User: A lone phenylalanine is the only aromatic residue in this site on the bacterial Killer protein, and I have a 67-residue minibinder to go against it.

Target: MIKSFKHKGLKQLFEKGITSGVLAQDAERINDRLQAIDAANEIGELNRQIYKLHPLKGDREGYWSITVRANWRITFQFINGDAYILNYEDYH

Starting binder: MKELIEEKEALQKIVELMDEEYEEIRRNNPELSPEDKGYLDFAFEIKIALKRRIRKLKREIDRLRAQ

This is the structural model for those sequences.
Amino acid sequence: MIKSFKHKGLKQLFEKGITSGVLAQDAERINDRLQAIDAANEIGELNRQIYKLHPLKGDREGYWSITVRANWRITFQFINGDAYILNYEDYH
Amino acid sequence: MKELIEEKEALQKIVELMDEEYEEIRRNNPELSPEDKGYLDFAFEIKIALKRRIRKLKREIDRLRAQ
Repeated sequence: MIKSFKHKGLKQLFEKGITSGVLAQDAERINDRLQAIDAANEIGELNRQIYKLHPLKGDREGYWSITVRANWRITFQFINGDAYILNYEDYH
Repeated sequence: MKELIEEKEALQKIVELMDEEYEEIRRNNPELSPEDKGYLDFAFEIKIALKRRIRKLKREIDRLRAQ
């Protein structure tokens, strides 16, 4: 389950269905990915081709990334079936 | 309102049963066969759809309660 957010736009979308904190064109893709993260019991269930699931390294050890569109990604910590500190980031 | 609450609770029970089945399968099959993996991938897509519907029902119930 998702337990915490860093990004307020993701939080509002997930908890209340409020889309104003993200681009309208991305809202459905973001919400679909948030639902998948919430549903996962193991990180391997998020290993979908369109997500491009991969771990982060260095200061972000223990975090994962899934792609939404282009360089935009959702990042999160995944521990024992729970997801923490969800963020929405531009990769560069 | 009553119908929305009943639907939400029924879907929540289904998700609970799916989670119990997942744990049983993974306990008994730590290395997933291709057949088991295919089943669990399908079940995961169903669980996502159910949890999405549950969340929409919760928002709708909350709106009606705030009237």

Expert: The structures and binding effects that follow, however plausible, are computed rather than measured. Each trial is compared with the reference, the best design so far.

User: What's mutating binder Ile48 to Ala likely to do to binding?

Expert: Likely diminish it, the predictions say. Ile48, on the binder's second helix, rests against target Ala36, whereas alanine only grazes target Gln35 and Ala39. The shorter side chain probably leaves a gap.

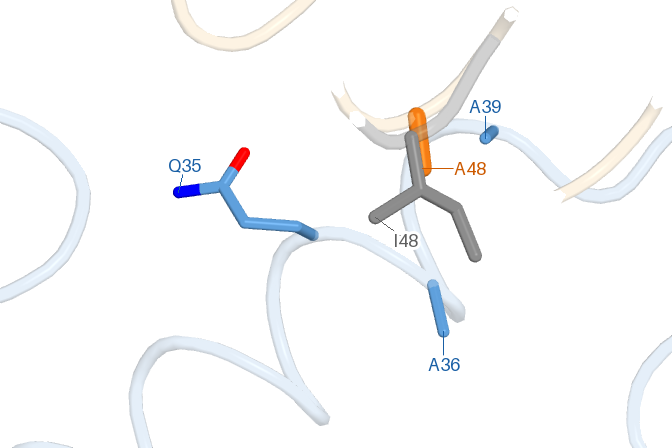
Ile48 to Ala, with the old side chain gray, the new one orange, and target Gln35, Ala36 and Ala39 blue. Dashes in these pictures mark polar contacts in a single prediction; a bond that most other predictions lack is treated as absent in the text.

User: I'm planning to change binder Arg52 to His. What happens to binding?

Expert: Predicted binding stays put. This second-helix position gives up salt bridges to target Glu28 and Asp32 but gains a hydrogen bond to target Gln35, which may compensate.

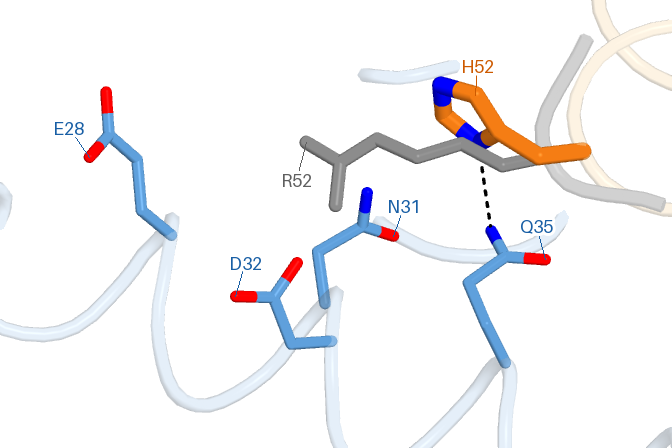
Arg52 to His, with target Glu28, Asn31, Asp32 and Gln35.

User: True or false: changing binder Arg55 to Ile weakens binding.

Expert: False; computed binding is roughly equal. Both side chains reach target Phe14 from the second helix, and arginine's salt bridge to target Asp38 seems dispensable.

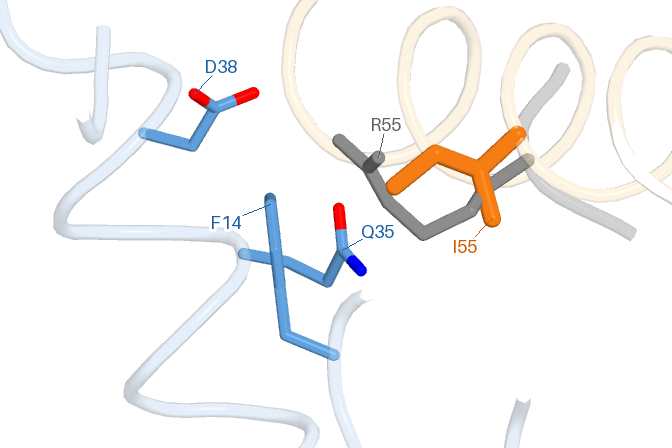
Arg55 to Ile, with target Phe14, Gln35 and Asp38.

User: Should binder Phe44 to Ala go into the affinity-maturation round?

Expert: No; it is predicted to undermine binding severely. The ring extends from the second helix across target Ala36, Ala39, Ala40, Glu45 and Arg48. With alanine, no reliable binding arrangement emerges, suggesting that covering this alanine patch anchors the interface.

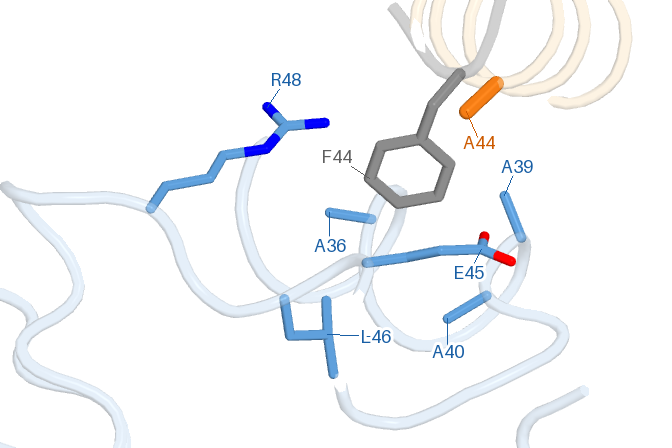
Phe44 to Ala, with target Ala36, Ala39, Ala40, Glu45 and Arg48.

User: Describe how the binder's Lys51 to Arg variant binds.

Expert: As modelled, about as the reference does. Arginine keeps this second-helix position's salt bridge to target Asp38, loses the hydrogen bond to its backbone and touches target Met1. The retained positive charge may be what counts.

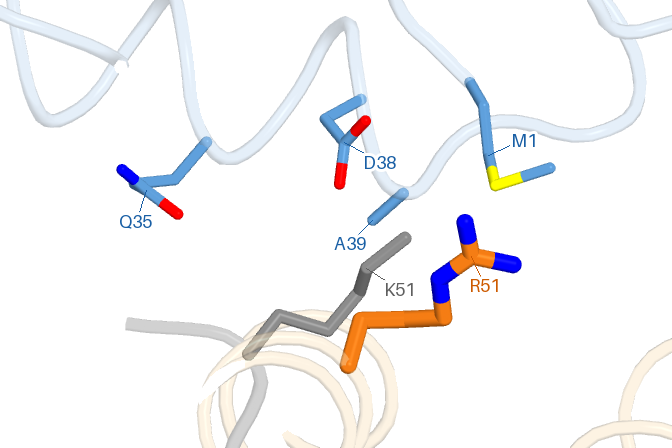
Lys51 to Arg, with target Met1, Asp38 and Ala39.

User: I'm deciding whether to order the binder's Asp19 to Lys variant. Better or worse?

Expert: Neither; expected binding is about the same. Asp19, on the first helix, hydrogen-bonds to target Asn41, which lysine merely brushes. That bond apparently contributes little.

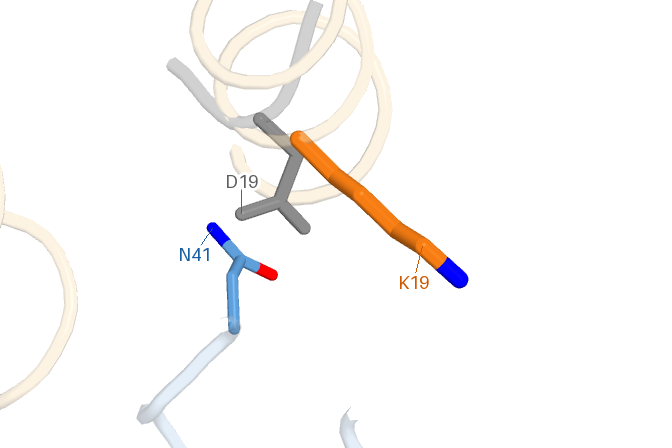
Asp19 to Lys, with target Asn41.

User: What's binder Arg55 to Gln likely to do?

Expert: Enhance predicted binding, so this becomes the reference. Glutamine trades the salt bridge to target Asp38 for hydrogen bonds to target Asn31, Gln35 and the Phe14 backbone, while binder Lys51 loses its backbone bond. An amide both donates and accepts hydrogen bonds, which may explain a gain that isoleucine doesn't deliver.

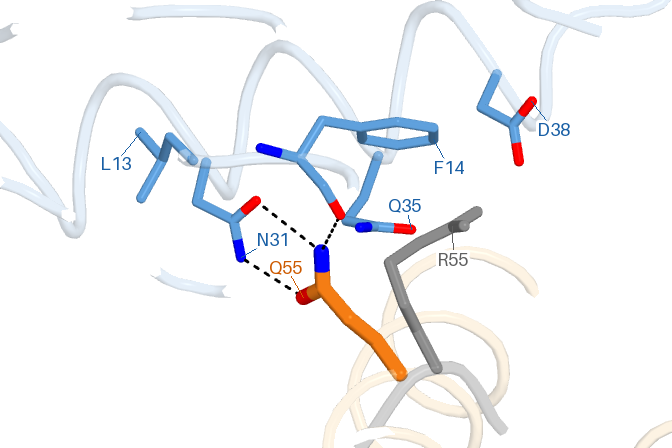
Arg55 to Gln, with target Phe14, Asn31, Gln35 and Asp38.

User: Suppose I introduce Gly38 to Asp in the binder. What happens?

Expert: Computed binding holds steady. Neither residue makes lasting contact with the target from this spot on the second helix.

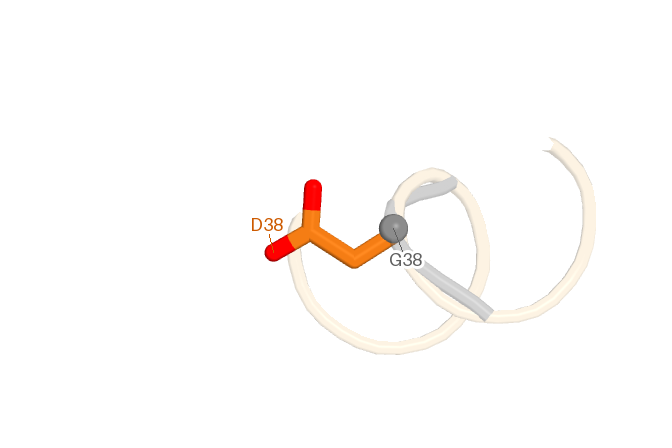
Gly38 to Asp, with no target residue near enough to draw.

User: True or false: with Phe44 to Asp and Arg59 to Ile, the binder holds less tightly.

Expert: True, it is predicted to bind less tightly. Asp44 abandons the alanine patch, the binder shifts, and its Tyr22 loses target Asn41 and Glu42. On the second helix, Ile59 gives up arginine's hydrogen bond to the target Leu13 backbone and lies against target Leu13, Gly17 and Asn31. Losing the ring is the likelier cause, though this trial doesn't separate the mutations.

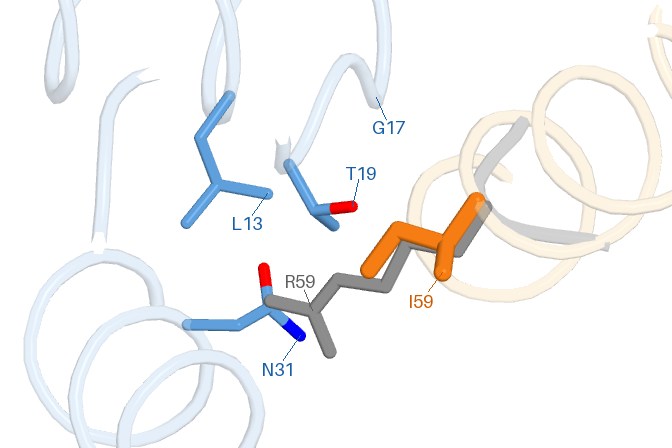
Arg59 to Ile, with the old binder laid onto the new pose, beside target Leu13, Gly17, Thr19 and Asn31.

User: Should binder Lys51 to Phe go into affinity maturation?

Expert: No; predicted binding falls sharply. Lysine pairs with target Asp38 and touches target Ala39, while the variant has no dependable placement. A bulky, uncharged ring presumably cannot satisfy that carboxylate as lysine and arginine do.

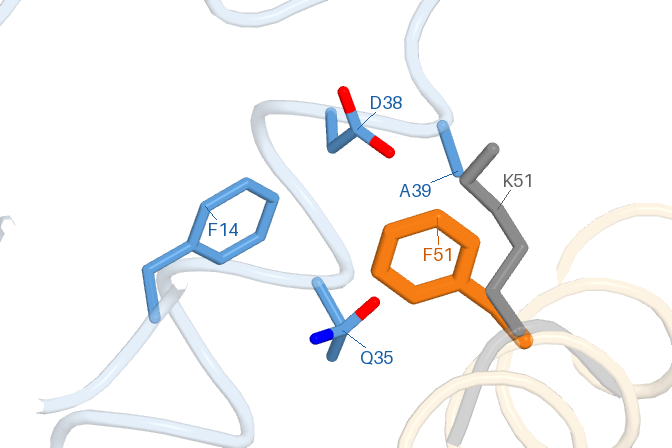
Lys51 to Phe, laid onto the reference pose, with target Phe14, Gln35, Asp38 and Ala39.

User: Describe how the binder fares with Phe44 to Asp plus Lys47 to Met.

Expert: It is expected to bind far more weakly, and no convincing complex forms in the model. In the reference, second-helix Lys47 hydrogen-bonds to target Asn41 and the Ala39 backbone. Methionine cannot donate those bonds, and aspartate brings charge to a nonpolar patch, so either mutation could contribute.

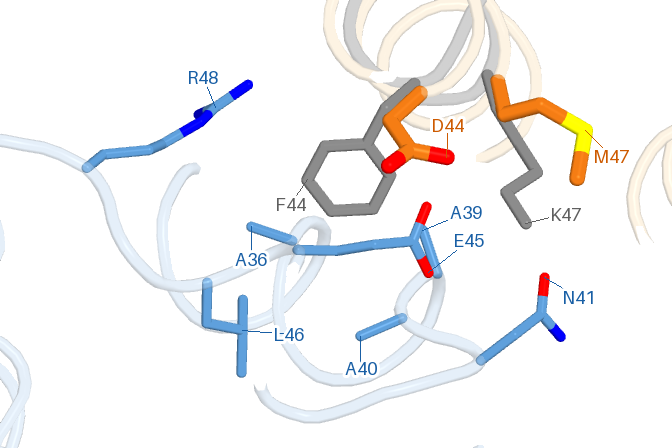
Phe44 to Asp and Lys47 to Met, laid onto the reference pose, with target Ala36, Ala39, Ala40 and Asn41.

User: I might order the binder with Glu23 to Phe and Ile48 to Leu. Better or worse?

Expert: Better; predicted binding improves, and both mutations join the reference. On the first helix, Phe23 leans on target Asn41, where glutamate has no stable contact. Leu48 meets target Ala36 just as isoleucine does. Added packing may help, but neither mutation can be credited alone.

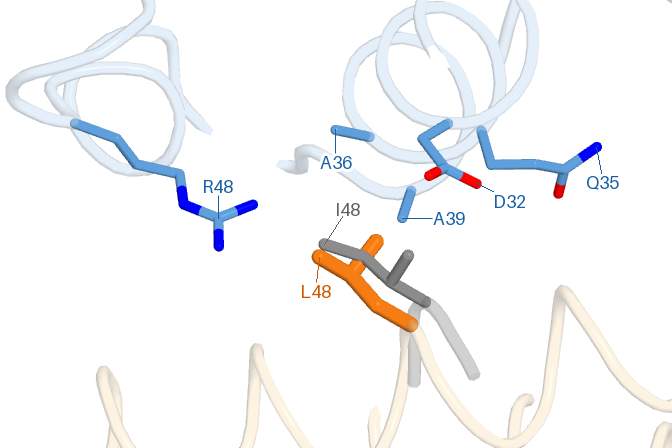
Ile48 to Leu, with target Gln35, Ala36 and Ala39.

User: What's binder Arg59 to Ile likely to do by itself?

Expert: Likely enhance binding, as computed, making this the new reference. Arginine's bond to the target Leu13 backbone and its contact with target Gly17 give way to packing against target Lys16. Isoleucine may suit the nonpolar part of that lysine while avoiding a like charge.

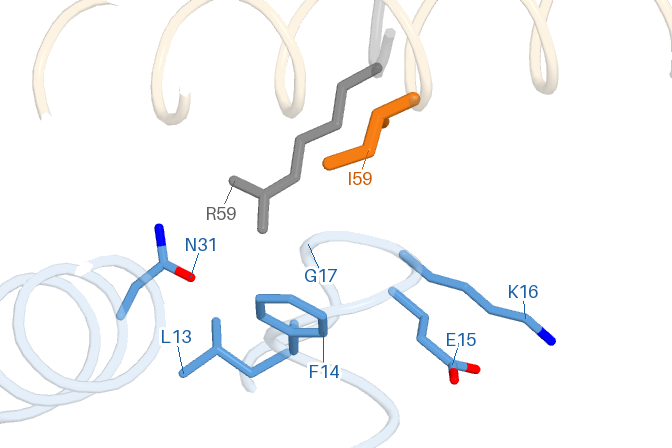
Arg59 to Ile, with target Leu13, Lys16 and Gly17.

User: I'm planning to change binder Ile59 to Lys. What happens?

Expert: Predicted binding decreases. The contact with target Lys16 disappears, and binder Gln55 loses its bonds to target Gln35 and the Phe14 backbone. As with arginine, positive charge seems less welcome here.

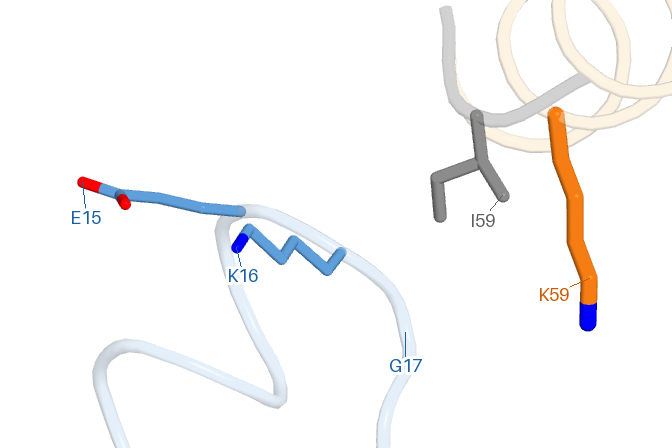
Ile59 to Lys, with target Glu15, Lys16 and Gly17.

User: True or false: the binder's Lys47 to Ala variant binds less tightly than the reference.

Expert: True, far less tightly by prediction. Alanine loses both the packing and the backbone hydrogen bond at target Ala39. Binder Asp19 and Tyr22 also release target Asn41 and Glu42, respectively, so the lysine may help seat both helices.

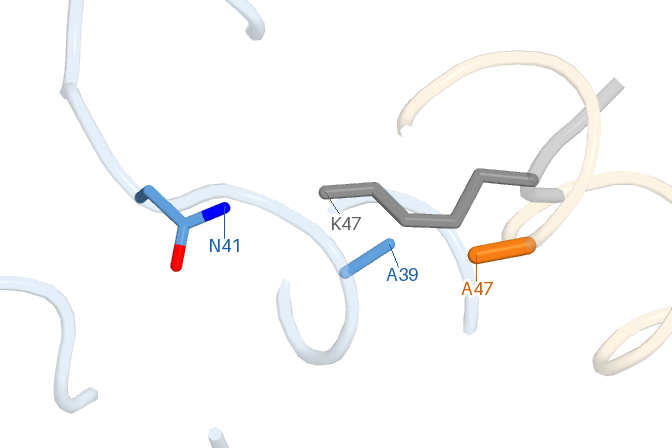
Lys47 to Ala, with target Ala39 and Asn41.

User: Should binder Gln55 to His go into the maturation round?

Expert: No; it seems to undermine binding in the model. Glutamine here hydrogen-bonds to the target's Asn31, Gln35 and the backbones of Leu13 and Phe14. Histidine sits against target Phe14 and Gln35 but keeps only the Phe14 bond, perhaps because its rigid ring cannot match the amide's geometry.

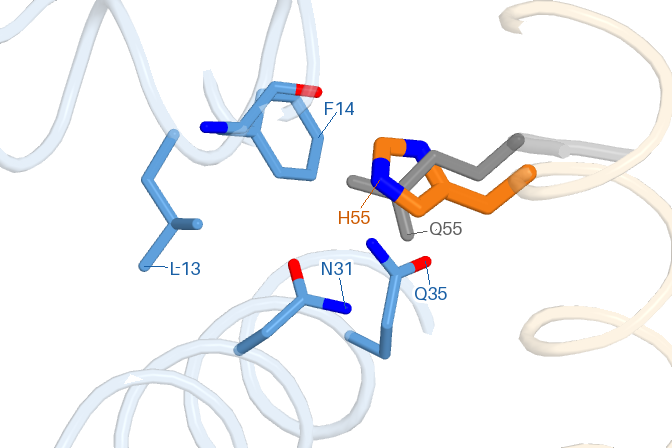
Gln55 to His, with target Leu13, Phe14, Asn31 and Gln35.

User: Describe binding with binder Phe23 to Tyr and Leu48 to Phe.

Expert: It is predicted to match the reference, which stays unchanged. Tyr23 adds a hydrogen bond to target Asn41, and Phe48 reaches target Asp32 and Gln35 as well as Ala36, while binder Tyr22 loses target Glu45. The contacts don't clearly explain the lack of gain.

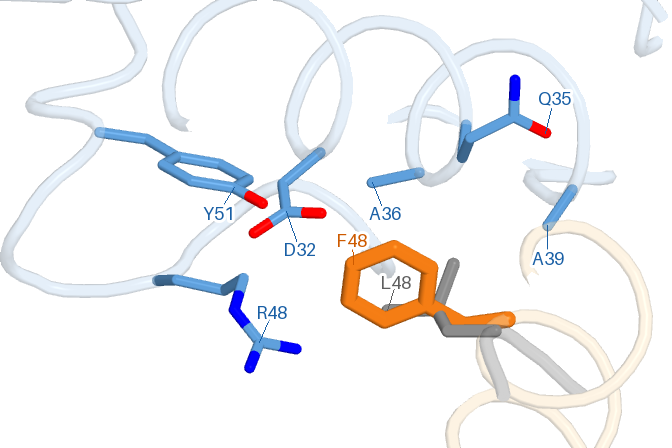
Leu48 to Phe, with target Asp32, Gln35 and Ala36.

User: Which design comes out best?

Expert: The one carrying Glu23 to Phe, Ile48 to Leu, Arg55 to Gln and Arg59 to Ile. It is predicted to bind far better than the start, with a confidently modelled interface.

Final binder: MKELIEEKEALQKIVELMDEEYFEIRRNNPELSPEDKGYLDFAFEIKLALKRRIQKLKIEIDRLRAQ

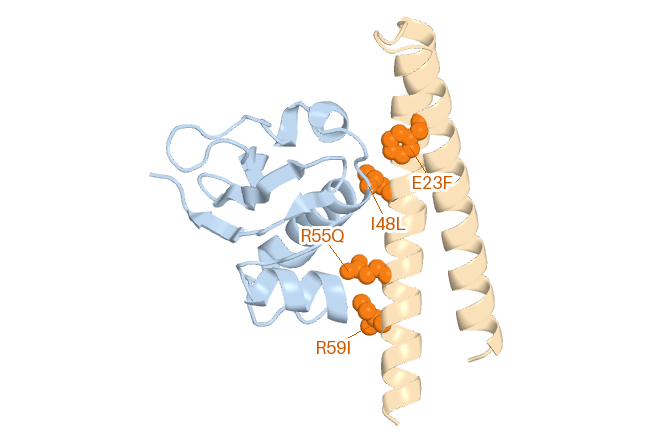
The final complex, with the target pale blue, the binder pale orange and side chains that differ from the start as orange spheres.

User: What does this target want from a binder?

Expert: The predictions favor a second helix built around three binder residues: Phe44 covering the target's alanine patch, Lys47 bonding to the target Ala39 backbone, and lysine or arginine at position 51 pairing with target Asp38.

Around that core, they favor a sizeable hydrophobic side chain at binder position 48, glutamine's amide at 55 and nonpolar isoleucine at 59. The first helix meets target Asn41 and Glu42 through binder Tyr22, Phe23 and Arg26, though their individual contributions are untested. Binder positions 19, 38 and 52 tolerate the mutations tried.

In the binder, the predictions argue against alanine at 44, 47 or 48, phenylalanine at 51, histidine in place of Gln55, positive charge at 59 and, judging from paired mutations, aspartate at 44.